# Tuning a nanobody against acylphosphatase

A histidine on a helix of acylphosphatase stood out in the site covered by this nanobody, its ring able both to form hydrogen bonds and to lie against nonpolar side chains. Around it, helix and strand residues mixed acidic groups with hydrophobic ones. Every structure and outcome described here was computed, and none came from a binding measurement.

Target sequence: MSDQRIHIFVTGKVQGVFFRQTLKTMAEKNNIFGWVKNLKDGRVEAVLEGNQEKISRMIEWSHGGPPNAQVEDVEIRNETFIGEFSKFDVLY

Starting nanobody: QVQLVESGGGLVQPGGSLRLSCAASGFKLSTLIHYWVRQAPGKGPEWLSHMMREEHGVKYTDSVKGRFTISRDNAKNTLYLQMNSLKPDDTAVYYCVATPYEGKARMYWGQGTQVTVSS

The predicted pose of the binder on its target:
Amino acid sequence: MSDQRIHIFVTGKVQGVFFRQTLKTMAEKNNIFGWVKNLKDGRVEAVLEGNQEKISRMIEWSHGGPPNAQVEDVEIRNETFIGEFSKFDVLY
Amino acid sequence: QVQLVESGGGLVQPGGSLRLSCAASGFKLSTLIHYWVRQAPGKGPEWLSHMMREEHGVKYTDSVKGRFTISRDNAKNTLYLQMNSLKPDDTAVYYCVATPYEGKARMYWGQGTQVTVSS
């Protein structure tokens, strides 16, 4: 399976519920690199690079999120894999 | 149980059109987020479009924008992908994907339908 890069935007009750921190934990377990941050409009934005099967698992998880989240939408944008990340960061 | 079944694929000439169908059972499509995804040989999944469960949510990736249109028939519980102006680069297996709702993390995928665009 090839490596993939995706850019996602998560809409709903997704800030203040440990979404970013839990996403980081999941990314680390799946050898996914990139970052996640909260946007001023209330969404969560993330960039994920890694194995495409593991990326699919991260997308699936993002539709539910942590227990207190209420996810209404996940926008998924395809990007060219670059391999530019060596860790997964929460950005502020 | 939840099932998604794609149909309508086939062989078509460049410039042609096809309409794919995705019949759903075990849940109502109107209550979930839906995607069309394609995977060409040797490539990763390309997320083409999604339709939100609310009236406002249809978005397309740039490579298909203006050529592909998604729609839903709630009475038939069926999602459609109208594909126009097809190019050889559109050759792929096309999947209908529906998301979990209310706290479940399982994404449902159909079996896929092959679209081949060739002279």

Residues are numbered sequentially along each chain, not by an antibody scheme. In the starting model, binder Tyr35, Thr99, Pro100 and Met107 surrounded that histidine, target His63. The binder's CDR2 loop faced the acidic target residues Glu72, Asp73 and Glu75, while its framework Trp47 lay against target Ile59 and Ile76. This design was the first baseline, the reference that each variant had to outrank to be carried forward.

## 1. Tyr35→Asn

Replacing Tyr35 in the binder's CDR1 with asparagine was predicted to be strongly deleterious. The tyrosine had rested against target His63 and Ile76, with hydrogen bonds to His63 and the backbone of Val74. Asparagine can also form hydrogen bonds, but it was probably too short to reach those partners. The variant could not be placed reliably on the target, and Tyr35 stayed.

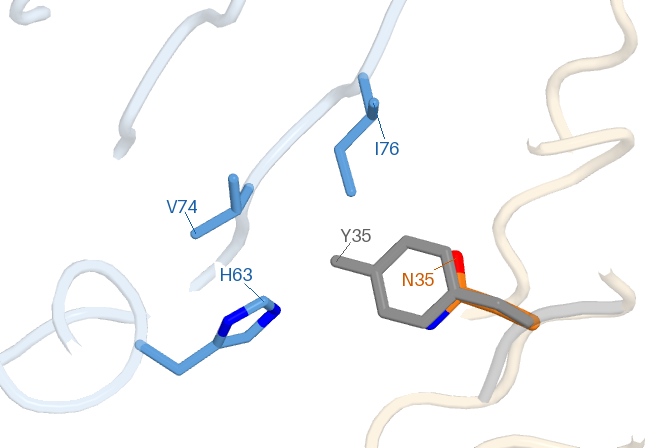
Tyr35→Asn, overlaid on the baseline pose, with the old side chain in gray, the new one in orange and target His63, Val74 and Ile76 in blue. In every panel, a dashed line is a polar contact in that particular model; the text goes by what most predictions agree on, which may be fewer bonds.

## 2. Arg53→Tyr

With Arg53→Tyr in CDR2, the nanobody ranked far below the baseline. Arginine had donated a hydrogen bond to the backbone of target Glu72, and its positive charge plausibly suited that acidic strand. Tyrosine is neutral and much less flexible. No trustworthy binding arrangement emerged, so the cause remained uncertain, and the replacement was dropped.

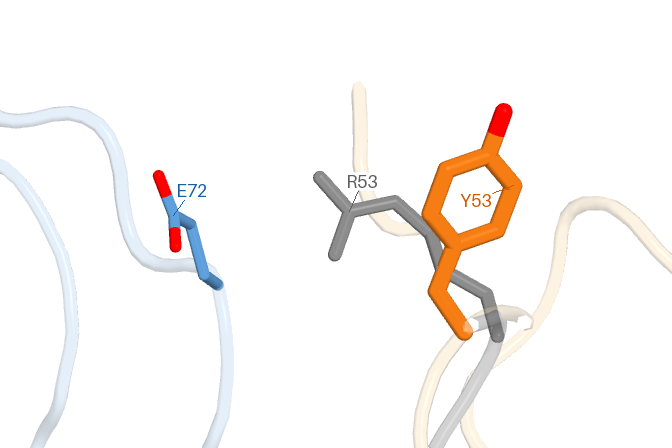
Arg53→Tyr, overlaid on the baseline pose beside target Glu72.

## 3. Tyr35→Val

Predicted affinity decreased sharply with Tyr35→Val. Valine is hydrophobic, but it has neither a ring to span target His63 and Ile76 nor a hydroxyl to bond with His63 and the Val74 backbone. The model left the variant's position unresolved. Small polar and small nonpolar residues had now both fared poorly here, and the baseline stood.

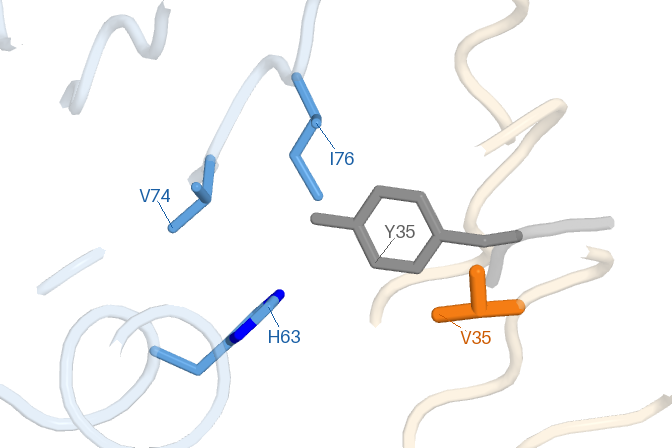
Tyr35→Val with target His63, Val74 and Ile76.

## 4. Tyr35→Trp

The Tyr35→Trp variant was predicted to bind much more weakly than the baseline. Tryptophan preserved aromatic character, yet it too yielded no dependable complex. It is bulkier than tyrosine and carries its hydrogen-bond donor in a different place. Together, the replacements at this position suggested that target His63, Val74 and Ile76 favored tyrosine's particular combination of ring size and terminal hydroxyl. Tyr35 was retained.

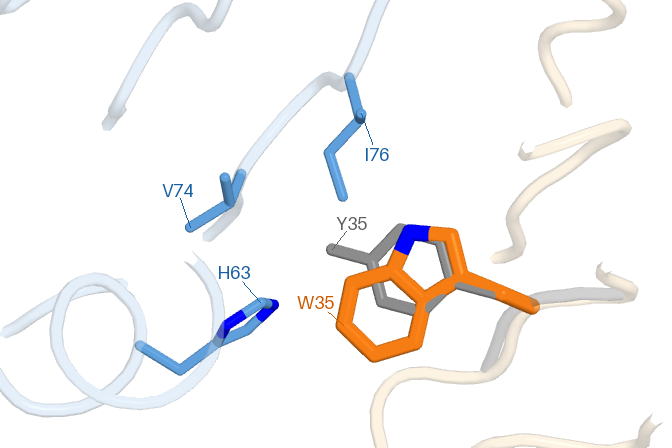
Tyr35→Trp, overlaid on the baseline pose near target His63, Val74 and Ile76.

## 5. Ile33→Phe

Ile33→Phe, in CDR1, was predicted to be beneficial. Isoleucine had leaned only on target Asp73, whereas phenylalanine kept that contact and also reached His63, Val71 and Glu72. Its broad ring thus bridged the target's helix and strand. This apparently outweighed the loss of the hydrogen bond from binder Arg53 to the Glu72 backbone. The Phe33 design became the baseline.

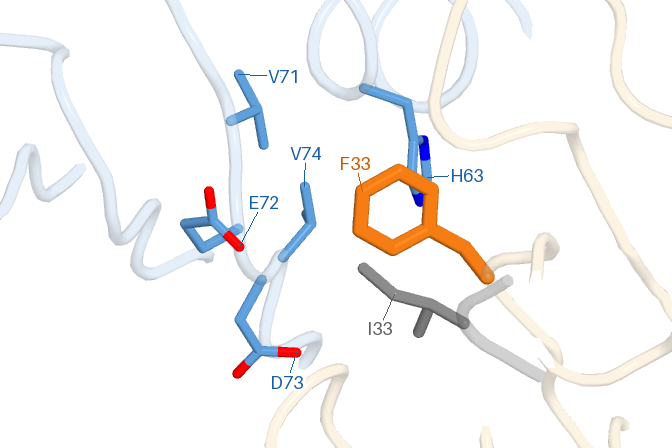
Ile33→Phe among target His63, Val71, Glu72, Asp73 and Val74.

## 6. Arg106→Thr

In CDR3, Arg106→Thr caused a large decrease in predicted affinity. Arginine had only grazed target Glu60, while threonine formed a hydrogen bond to it through its own backbone. Elsewhere, binder Pro45 gained packing against target Gln4, and binder Thr61 lost a hydrogen bond to target Asn78. These mixed changes did not explain so large a fall. The baseline kept Arg106.

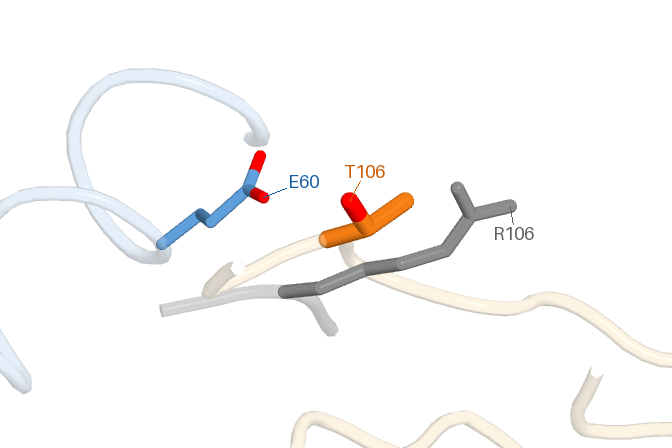
Arg106→Thr next to target Glu60.

## 7. Phe33→Leu, Arg53→His, Thr99→Val and Ala105→Gly

The combination of Phe33→Leu, Arg53→His, Thr99→Val and Ala105→Gly ranked lower than the baseline. Leu33 retained only target Asp73 among the ring's partners. Arg53 had formed a salt bridge with target Glu72 in this baseline, but His53 made no lasting contact. Val99 lay against target His63 as threonine had, and Gly105, like alanine, only skimmed the helix.

The lost packing and salt bridge were plausible causes, although this step could not separate the four replacements. None was carried forward.

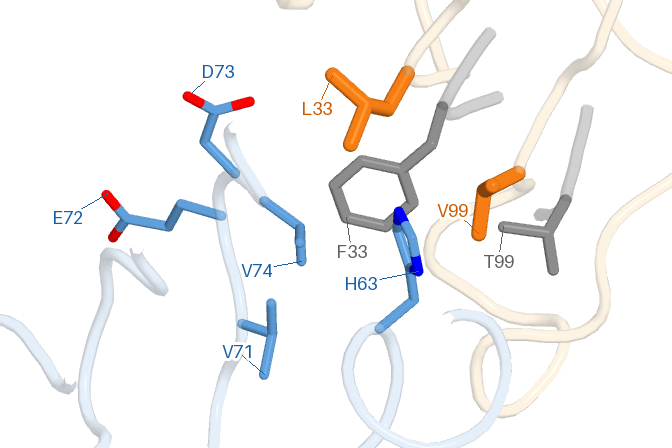
Phe33→Leu and Thr99→Val with target His63 and Val71 through Val74.

## 8. Phe33→Val

Phe33→Val was predicted to be highly deleterious. Where phenylalanine had covered target His63, Val71, Glu72 and Asp73, valine merely brushed Glu72 and Asp73. The short side chain presumably could not fill the space between strand and helix, and the baseline was unchanged.

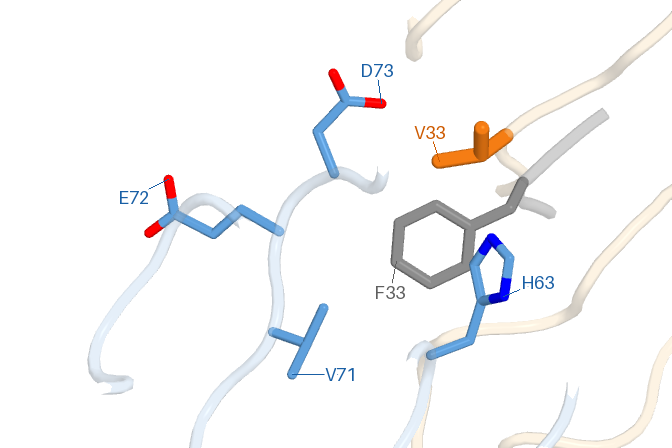
Phe33→Val facing target His63, Val71, Glu72 and Asp73.

## 9. Phe33→Leu, Tyr35→Val, Lys59→Asn and Arg106→Ser

A variant carrying Phe33→Leu, Tyr35→Val, Lys59→Asn and Arg106→Ser was predicted to bind far more weakly. It lacked both CDR1 rings that had met target His63, the lysine that had formed a salt bridge with target Glu75, and the arginine near target Glu60. Its placement was too uncertain for new contacts to be read. Tyr35→Val had already been very costly alone, so this result said little about positions 59 and 106. The variant was discarded.

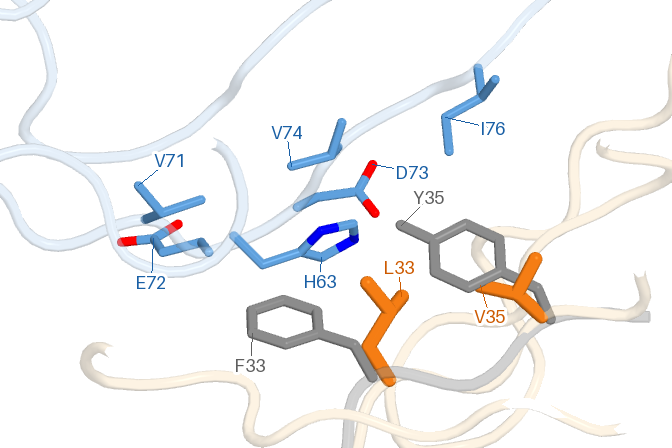
Phe33→Leu and Tyr35→Val with target His63, Val71 through Val74, and Ile76.

## 10. Phe33→Leu

On its own, Phe33→Leu ranked far lower than the baseline. Leucine rested against target Asp73 alone, much like the original isoleucine, so hydrophobicity without a broad ring appeared insufficient. The fall was larger than in step 7, which included the same replacement. The accompanying changes there may have compensated in part, though the contacts did not show how. Phe33 remained.

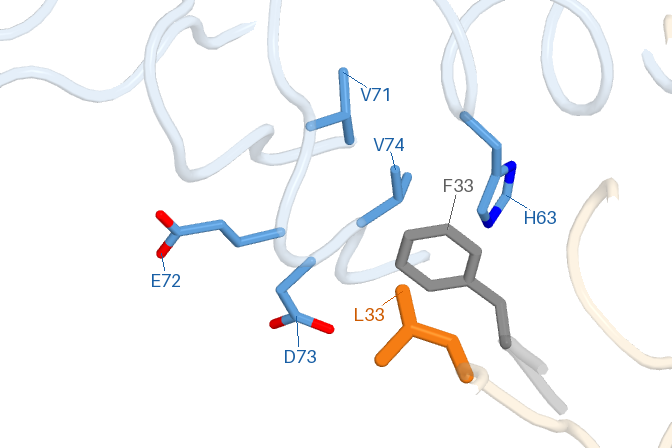
Phe33→Leu beside target His63, Val71, Glu72, Asp73 and Val74.

## 11. Arg106→Tyr

Predicted affinity decreased steeply when binder Arg106 became tyrosine. Both residues made only glancing contact with target Glu60, but in another loop binder Met52 lost its packing against target Asp73. The replacement may have shifted how the nanobody sat, since the local contacts offered no explanation. It was not kept.

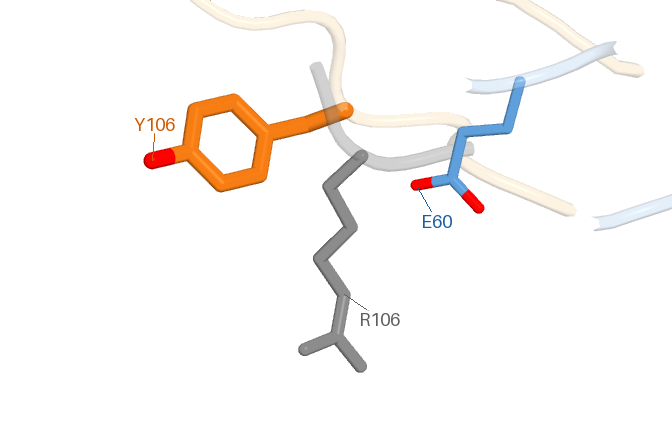
Arg106→Tyr near target Glu60.

## 12. Phe33→Tyr

Phe33→Tyr added a single hydroxyl and was predicted to be strongly deleterious. The ring still met target His63 and Glu72, and the residue gained a hydrogen bond to the Val71 backbone, but its packing against Val71 and Asp73 disappeared. Accommodating the hydroxyl probably displaced the ring. A new hydrogen bond need not repay lost packing, especially when a polar group must shed water to form it. The baseline kept phenylalanine.

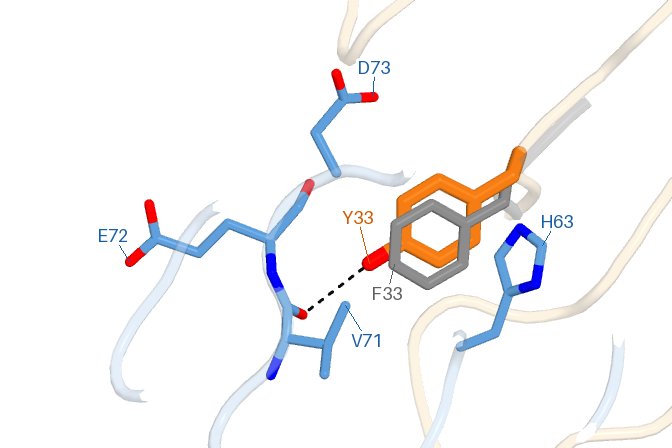
Phe33→Tyr with target His63, Val71, Glu72 and Asp73.

## 13. Met52→Ser, Thr99→Ile, Tyr101→Val and Ala105→Val

With Met52→Ser, Thr99→Ile, Tyr101→Val and Ala105→Val together, the nanobody was predicted to bind more tightly. Val105 settled against target Glu60, where alanine had only brushed Glu60 and Gly64. Ile99 maintained the contact with target His63 using a larger, nonpolar side chain. Ser52 gave up most of methionine's contact with target Asp73, and position 101 had no persistent partner before or after.

A closer fit of CDR3 against the helix was a reasonable interpretation, but no single replacement could take the credit. All four entered the new baseline.

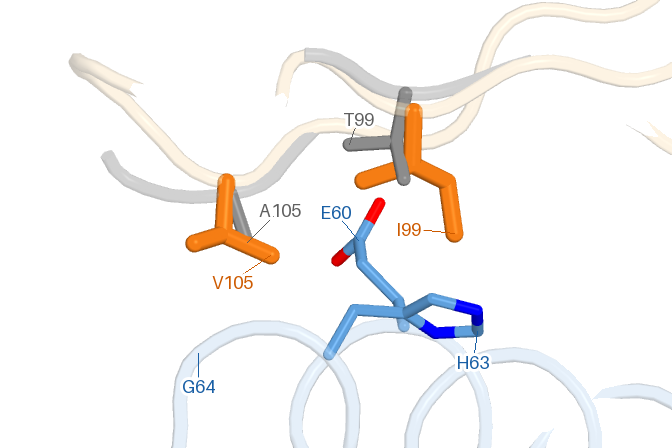
Ala105→Val and Thr99→Ile with target Glu60, His63 and Gly64.

## 14. Arg106→Thr

Repeated on the new baseline, Arg106→Thr was predicted to be roughly neutral. Arginine and threonine each made only marginal contact with target Glu60. The contrast with step 6 argued against a fixed need for positive charge here. The effect seemed instead to depend on the rest of the binder, perhaps the altered CDR3 neighbors. With no gain, Arg106 stayed.

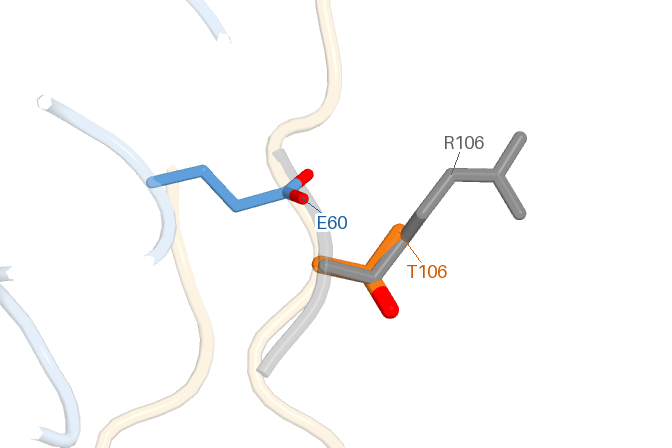
Arg106→Thr alongside target Glu60.

## 15. Ser52→Thr

Predicted affinity increased with Ser52→Thr in CDR2. Serine had scarcely reached target Asp73, whereas threonine sat against it. The extra methyl group likely filled a small gap while preserving a hydroxyl suited to this polar surface. Binder Lys59 lost its packing against target Glu75, although their salt bridge persisted. Thr52 joined the baseline.

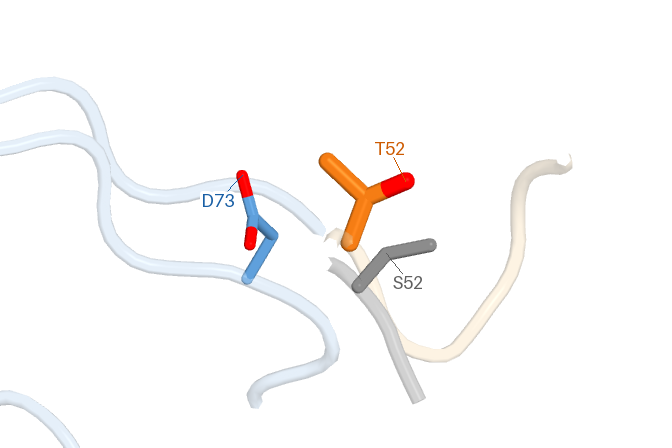
Ser52→Thr next to target Asp73.

## 16. Lys28→Thr, Leu29→Val, Ser30→Asn and His56→Asp

Lys28→Thr, Leu29→Val and Ser30→Asn in CDR1, combined with His56→Asp in CDR2, ranked lower than the baseline. None of these positions consistently touched the target in either design, so direct contacts did not account for the result. Loop shape may have changed, or removing a lysine and adding an aspartate may have made the binder less suited to an acidic site. The set was dropped.

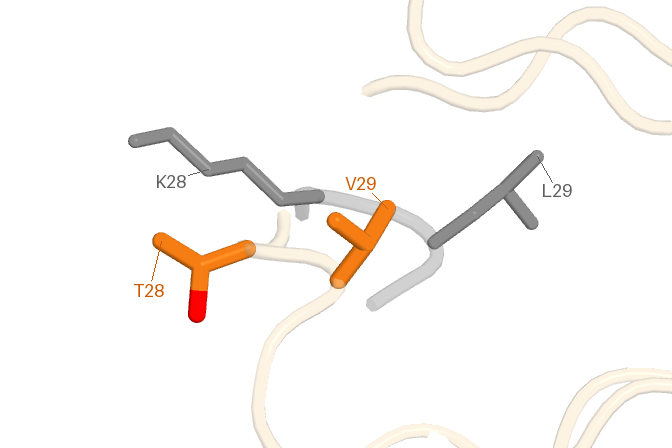
Lys28→Thr and Leu29→Val, with no target residue near enough to be drawn.

## The resulting design

The best design overall came from step 15 and ranked far higher than the starting nanobody. Its net replacements were Ile33→Phe, Met52→Thr, Thr99→Ile, Tyr101→Val and Ala105→Val, and its interface was predicted with confidence.

Final nanobody: QVQLVESGGGLVQPGGSLRLSCAASGFKLSTLFHYWVRQAPGKGPEWLSHMTREEHGVKYTDSVKGRFTISRDNAKNTLYLQMNSLKPDDTAVYYCVAIPVEGKVRMYWGQGTQVTVSS

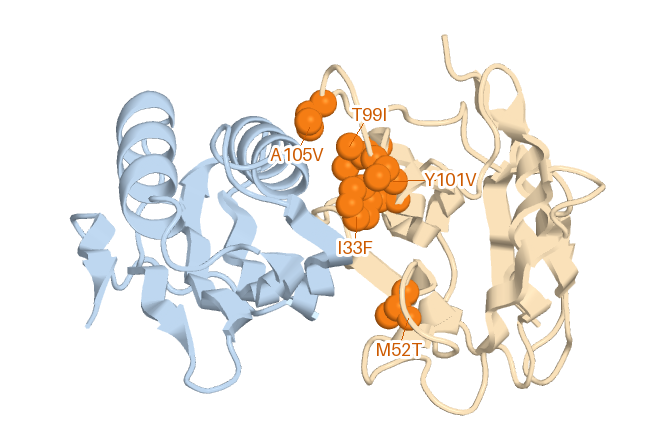
The whole final complex, with the target in pale blue, the binder in pale orange and the side chains that differ from the start as orange spheres.

## What the predictions favored against this target

The clearest preference was for two specific aromatic residues beside target His63. Binder position 35 favored tyrosine, which combined packing with hydrogen bonds to His63 and the Val74 backbone. Position 33 favored phenylalanine, whose nonpolar ring reached from His63 to Val71 and Glu72.

Along the target helix, the predictions favored nonpolar CDR3 side chains, with Ile99 against His63 and Val105 against Glu60, though these were supported only as part of a group. Along the acidic strand, threonine at binder position 52 was preferred to serine beside target Asp73. Nearby, binder His50 hydrogen-bonded to Asp73 and binder Lys59 paired with Glu75. Binder Pro45, Glu46, Trp47, Thr61 and Met107 also carried the modelled interface, but were never varied.

The predictions argued against asparagine, valine or tryptophan at binder position 35, against aliphatic residues or tyrosine at 33, and against tyrosine in place of Arg53 or Arg106. They also favored caution at positions with little target contact, where replacements could still lower predicted affinity and where the same change could be costly on one baseline and neutral on another.